Biochemist: The target is a ParB-like nuclease domain-containing protein from Cytophagales: MNLKAQLLELIKAEELDLLSSHKTLSLPVIERIYKKMRLNLRFGSIQVDKDIILNGHHRYLASRLANFPVDQVPGIKTAAKELIEWQNVELVEDDWDTEAKIRYLNKEDARYNDMSLEELLAKLDTIN

The starting nanobody, numbered sequentially, is: EVQLVESGGGLVQPGGSLRLSCTASGMILEFYDVGWYRQAPGNQRELAATIFSNGKIDYADSVKGRFTISRDKNTVYLQMNSLKPEDTAVYYCHLQDEYGSLPIGDYWGQGTQVTVSS

This is the structural model for those sequences.
Amino acid sequence: MNLKAQLLELIKAEELDLLSSHKTLSLPVIERIYKKMRLNLRFGSIQVDKDIILNGHHRYLASRLANFPVDQVPGIKTAAKELIEWQNVELVEDDWDTEAKIRYLNKEDARYNDMSLEELLAKLDTIN
Amino acid sequence: EVQLVESGGGLVQPGGSLRLSCTASGMILEFYDVGWYRQAPGNQRELAATIFSNGKIDYADSVKGRFTISRDKNTVYLQMNSLKPEDTAVYYCHLQDEYGSLPIGDYWGQGTQVTVSS
């Protein structure tokens, strides 16, 4: 079952305990985070207000698929943020990260997790 | 530690212009979503403009056509033209990982006051 189908099953089963404040999310971004979580890389806390995610939606969804616990911290709620039910969130195939950003993030993840970039890329290639 | 510094605020007459700058040490701002928010007394912070890491730009309706967000490698700018008294607020630079791909959370600057008064 592909990543999108697994996420849609989670949404349909109502197994998500936090709510979205975004109307769309990028599947390629979620997939990259998911693979890194399966390598047990470190990820920062998501920001919430009560049960509404303010920042970290992609990390949250990836964490639920990977059974990877992510800490929650209070964020600053701003005007015009809407509460979006997950069934109304569109999971798009468009990749929101550029190649330059993906390379930057891989370099930072490697440094943050005490490995070389070459080591990280090799490990990522082993994940389906 | 990341620190965001806003500058360029001040007192200006209606119809005037100001240019705000946001800089950060220890990171490359162009790989983040960077927004300018504002907060008038008694209100919640509201989004004025965002430049996304992929280059897309979004403006609040209230500032569209008057404000221009732009960036270089380490600085994000907000050019504010045709300023109105309603634009009076503390302006905050906000850097976040809206996409959730970074290992760290989001950051707010300390704010810079913009006052539009005759």

Structural biologist: Every structure here is predicted, and every binding verdict is computed from those structures rather than measured.

Biochemist: What does Q96R in the binder's CDR3 do?

Structural biologist: Predicted affinity increases, making this the template, the design to beat. Glutamine only grazes target L54 and N55, whereas arginine rests against N55, despite the nearby positive charge of target K81. The binder repositions: its D97 backbone hydrogen-bonds to target N55 and R59, and its E98 trades target H22 for H58. The longer side chain may help seat the loop.

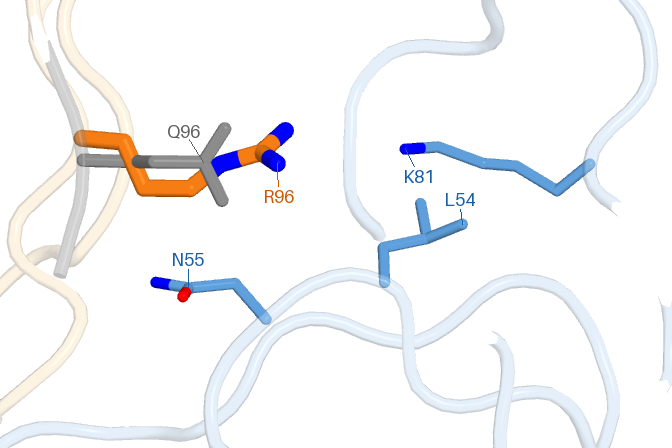
Q96R beside target L54, N55 and K81, with the old side chain gray, the new one orange and target residues blue. Here and below, any dashes link polar atoms that lie close in one sampled model; the description keeps to bonds found in a majority of the models.

Biochemist: And D97T, G100Q and D106T together?

Structural biologist: That candidate scores below the template. Binder T97 keeps the backbone bond to target R59 but not N55, Q100 loses glycine's backbone pairing with target G44, and T106 leaves target Q47. All these CDR3 swaps give something up, so none can be singled out.

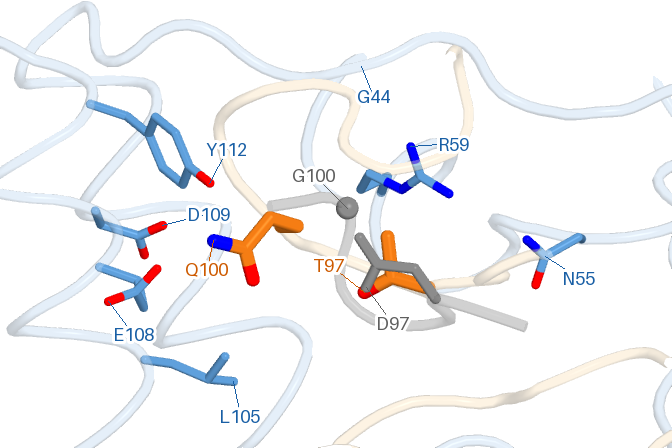
G100Q and D97T with target G44, N55, R59, L105, E108, D109 and Y112.

Biochemist: What about G105A, further along CDR3?

Structural biologist: Predicted affinity is lower. Glycine skims target S45, Q47 and N55. Alanine makes a backbone hydrogen bond to N55, but binder D97 loses its own, so the new bond may merely replace a useful one.

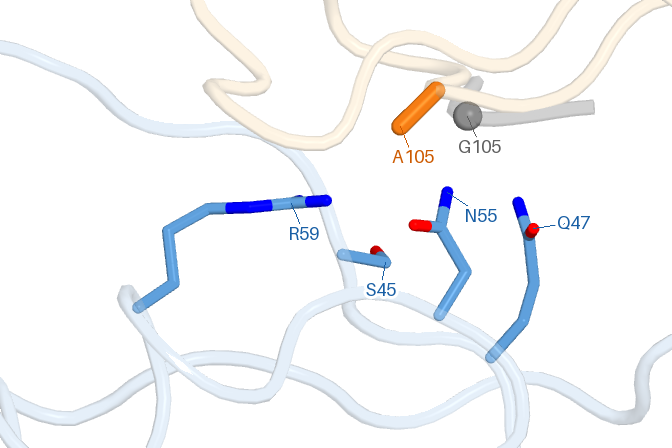
G105A near target S45, Q47, N55 and R59.

Biochemist: How does Y99R fare?

Structural biologist: It is predicted to bind far worse. In mid-CDR3, the tyrosine nestles against target I33, F43, L105 and D109, and hydrogen-bonds to K36, D109 and, through its backbone, R59. Arginine merely brushes target W96. This partly greasy, partly polar site seems suited to an aromatic ring with a hydroxyl tip.

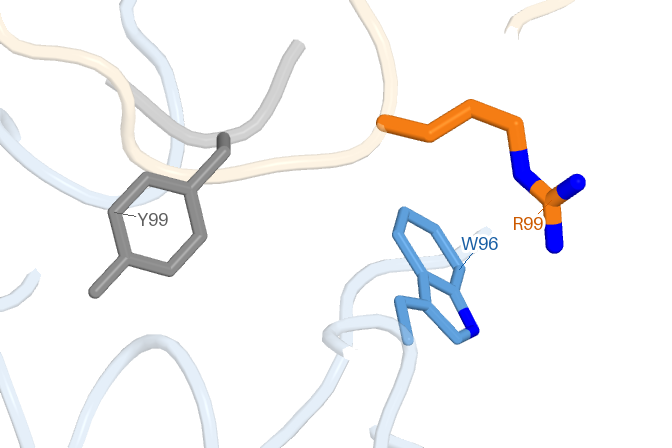
Y99R and target W96, with the old binder laid onto the new pose.

Biochemist: Suppose we combine R96M, S101E and G105Q.

Structural biologist: Predicted affinity decreases sharply. Binder M96 hardly reaches target N55, and Q105 only skims S45. E101 meets target L105 but lies near the target's D97, another negative charge. The binder moves, and its Y99 loses its bonds to target K36, R59 and D109. Repulsion could contribute, though the swaps aren't separated.

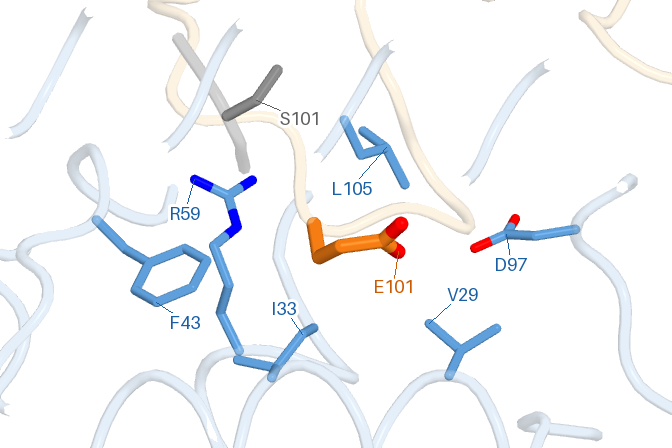
S101E with target V29, I33, F43, R59, D97 and L105, the old binder laid onto the new pose.

Biochemist: What happens with D97M in the binder?

Structural biologist: It scores below the template. Methionine lies against target L105, but the backbone bonds to N55 and R59 disappear, and CDR1 residues I28 and Y32 let go of target Y104. Aspartate may support a loop shape that presents its backbone to the target.

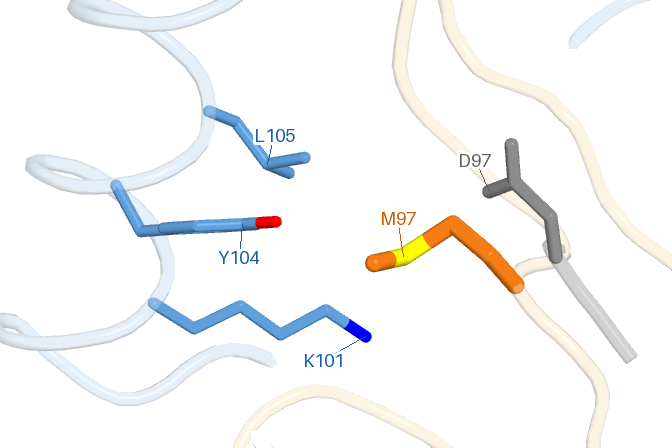
D97M among target K101, Y104 and L105.

Biochemist: And P103M in CDR3?

Structural biologist: Predicted affinity is lower. Methionine retains proline's contact with target Y112 but loses the backbone pairing with S45. Binder R96 also leaves target N55, and binder Y32 loses its bond to Y104. The long side chain may disturb the loop's fit.

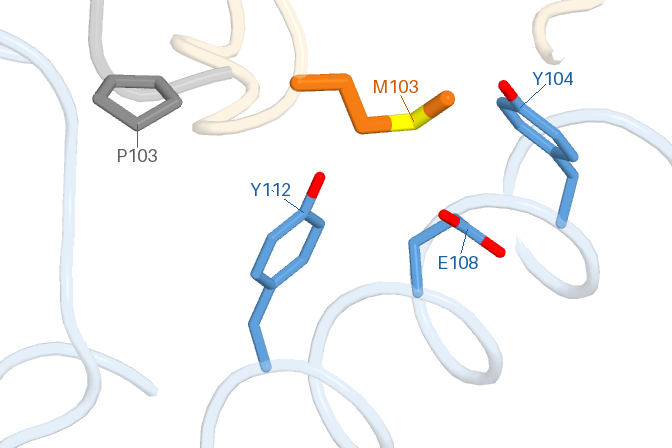
P103M with target Y104, E108 and Y112, the old binder laid onto the new pose.

Biochemist: What comes of R96Q, G105P and D106G?

Structural biologist: This candidate is predicted to bind worse. Binder Q96 again only grazes target L54 and N55. P105 gains a backbone bond to target Q47, which G106 now scarcely touches. The binder shifts, costing its Y99 the contacts with target K36, F43 and D109. Reversing the helpful arginine swap is a plausible cause, but isn't isolated here.

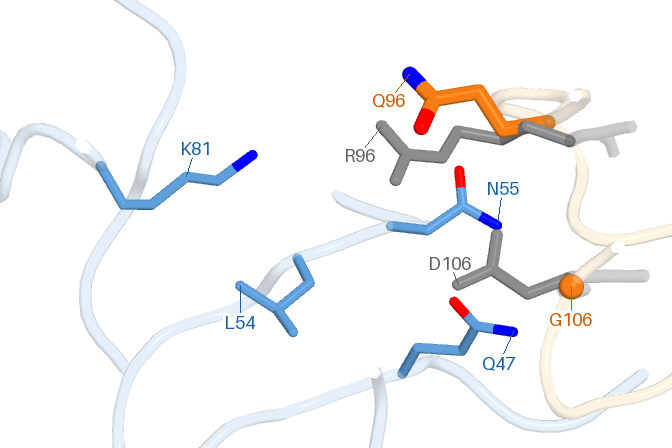
R96Q and D106G near target Q47, L54, N55 and K81.

Biochemist: How about I28V and Y32F in CDR1, with L102H in CDR3?

Structural biologist: Predicted affinity decreases. Binder V28 and F32 still lean on target Y104, and V28 adds a backbone bond to it, but phenylalanine lacks the hydroxyl for tyrosine's hydrogen bond. H102 reaches target Y112, while binder Y99 loses F43 and R59. The cost could lie in either loop.

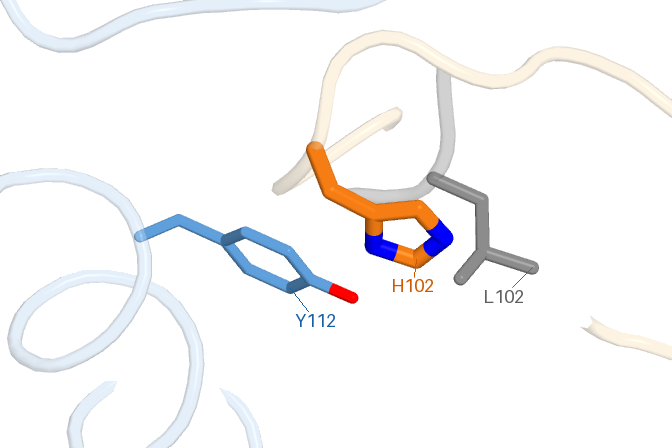
L102H beside target Y112.

Biochemist: Take Y32M, E98L and S101A.

Structural biologist: That scores far below the template. Binder M32 has no lasting target contact, abandoning Y104. L98 loses glutamate's bonds to target H58 and R59, and A101, like serine, makes only glancing contact. Backbone bonds from binder D97, Y99 and G100 go too, suggesting a broad loosening of CDR3.

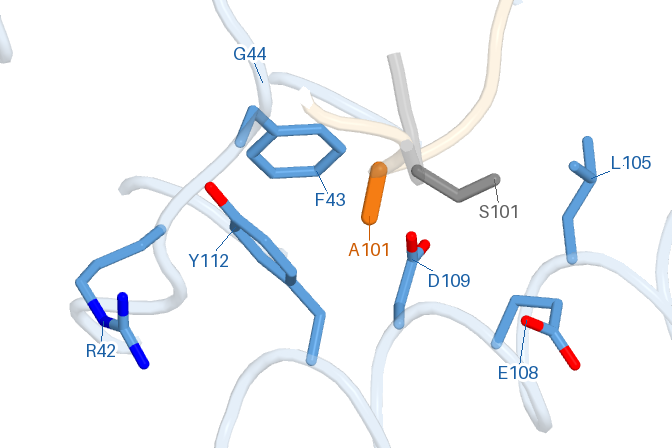
S101A with target R42, F43, G44, L105, E108, D109 and Y112.

Biochemist: What do F31V, Y99T and G100L give?

Structural biologist: Lower predicted affinity. In CDR1, V31 keeps target K101 and Y104 but loses A100. Binder T99 leaves the tyrosine's site for target V29, D97 and K101, and L100 trades its backbone bond with target G44 for R59. The repositioned binder gains a salt bridge from its own D97 to target K101, apparently too little compensation.

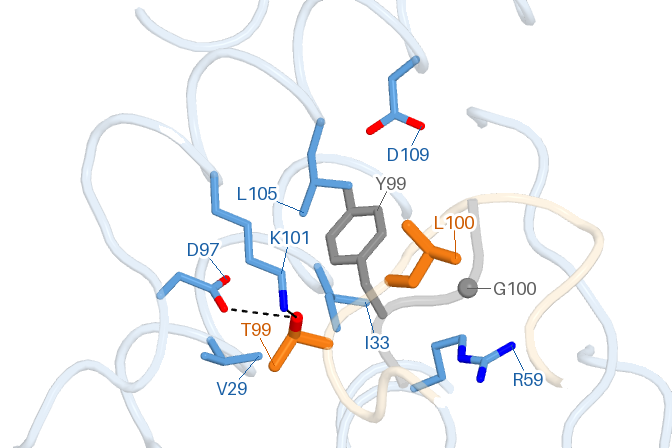
Y99T and G100L with target V29, I33, R59, D97, K101, L105 and D109.

Biochemist: And G105S?

Structural biologist: Predicted affinity is essentially unchanged, so the template stays. Unlike glycine, serine hydrogen-bonds to target S45, N55 and R59 and presses against Q47. However, binder D97 and E98 lose their backbone bonds to N55 and R59, respectively. Gains and losses seem to cancel.

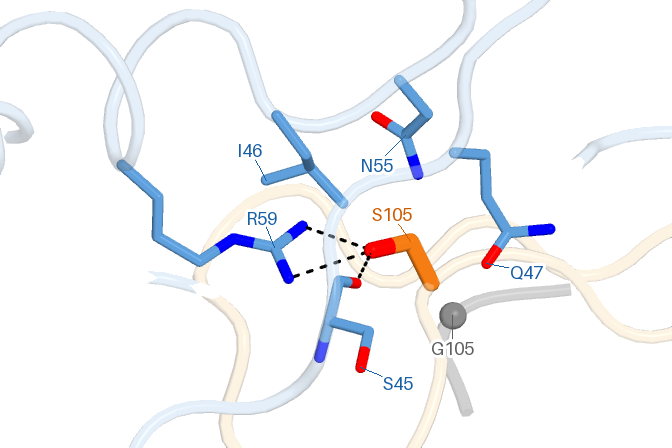
G105S among target S45, I46, Q47, N55 and R59.

Biochemist: What does E98D do in CDR3?

Structural biologist: It scores above the template and replaces it. The shorter acid keeps the hydrogen bond to target H58, but loses the close packing there and the backbone bond to R59. Binder I28 also leaves target Y104. These contacts don't explain the gain.

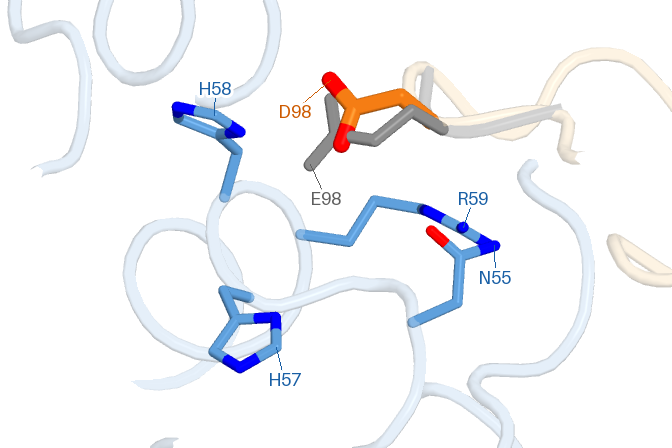
E98D near target N55, H57, H58 and R59.

Biochemist: How about N54R in CDR2, with P103G and G105P?

Structural biologist: Predicted affinity is higher, and all three swaps enter the template. Binder R54 lies against target W96, which asparagine only grazed; arginine often pairs well with aromatic rings. G103 gives up the backbone pairing with target S45, while P105 exchanges a backbone bond to N55 for nonpolar contact with Q47 and V73. Binder D98 regains R59, although framework R45 loses target I76 and A79. The credit belongs to the combination.

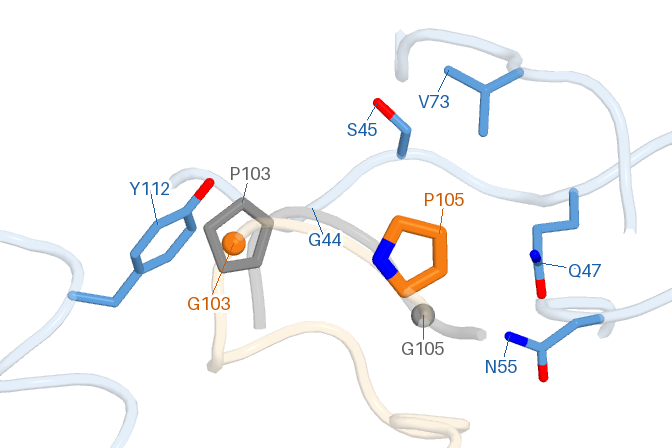
G105P and P103G with target G44, S45, Q47, N55, V73 and Y112.

Biochemist: What about V34L in CDR1?

Structural biologist: It is predicted to bind far worse. Neither valine nor leucine makes sustained contact with the target, yet the binder moves, and its D97, D98 and Y99 lose target N55, R59 and I33, respectively. The effect looks indirect: extra bulk may alter the packing that supports the loops.

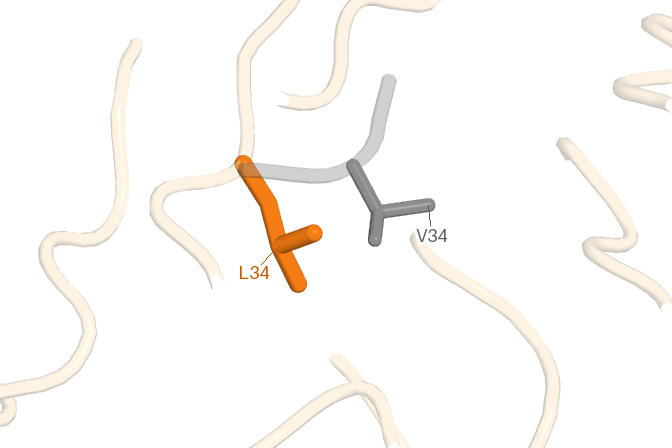
V34L, with no target residue close enough to be drawn.

Biochemist: And R96G?

Structural biologist: Predicted affinity decreases greatly. Glycine has no side chain to rest against target N55. The binder shifts, and its D97, D98 and Y99 again lose N55, R59 and I33. This fits the idea that arginine positions CDR3.

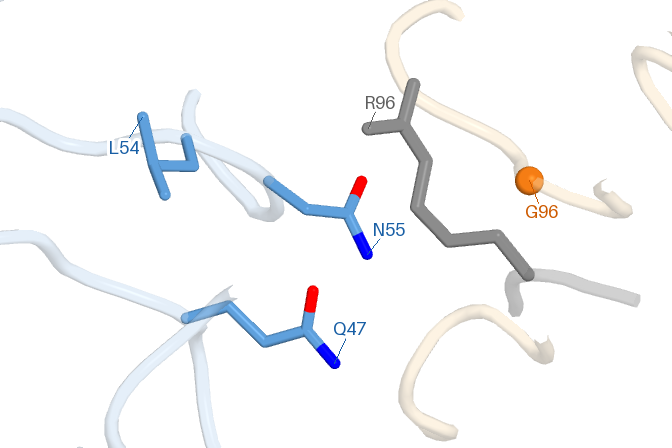
R96G near target Q47, L54 and N55.

Biochemist: Which design comes out best overall?

Structural biologist: The one carrying N54R, Q96R, E98D, P103G and G105P. It is predicted to bind far better than the start, with a confidently modelled interface: EVQLVESGGGLVQPGGSLRLSCTASGMILEFYDVGWYRQAPGNQRELAATIFSRGKIDYADSVKGRFTISRDKNTVYLQMNSLKPEDTAVYYCHLRDDYGSLGIPDYWGQGTQVTVSS

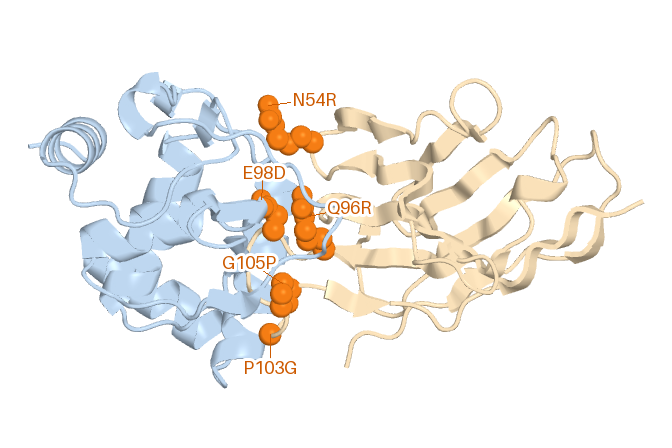
The final complex, with the target pale blue, the binder pale orange and side chains that differ from the start as orange spheres.

Biochemist: So what does this target want from a binder?

Structural biologist: The predictions favor a CDR3 anchored by tyrosine at 99, its ring against target I33, F43 and L105 and its hydroxyl near K36 and D109. Around it, they favor arginine at 96 against target N55, aspartates at 97 and 98 with backbone bonds to N55 and R59, and glycine at 100 pairing with G44.

In CDR1, hydrophobic I28 and aromatic F31 and Y32 gather around target Y104. Binder D106 hydrogen-bonds to target Q47, and framework W108 covers I76. Arginine at 54, glycine at 103 and proline at 105 are favored as a set.

The predictions argue against replacing binder Y99, shortening R96, enlarging V34, or putting methionine at 97 or 103 or alanine at 105. Be wary of new contacts that come at the expense of CDR3's existing backbone bonds.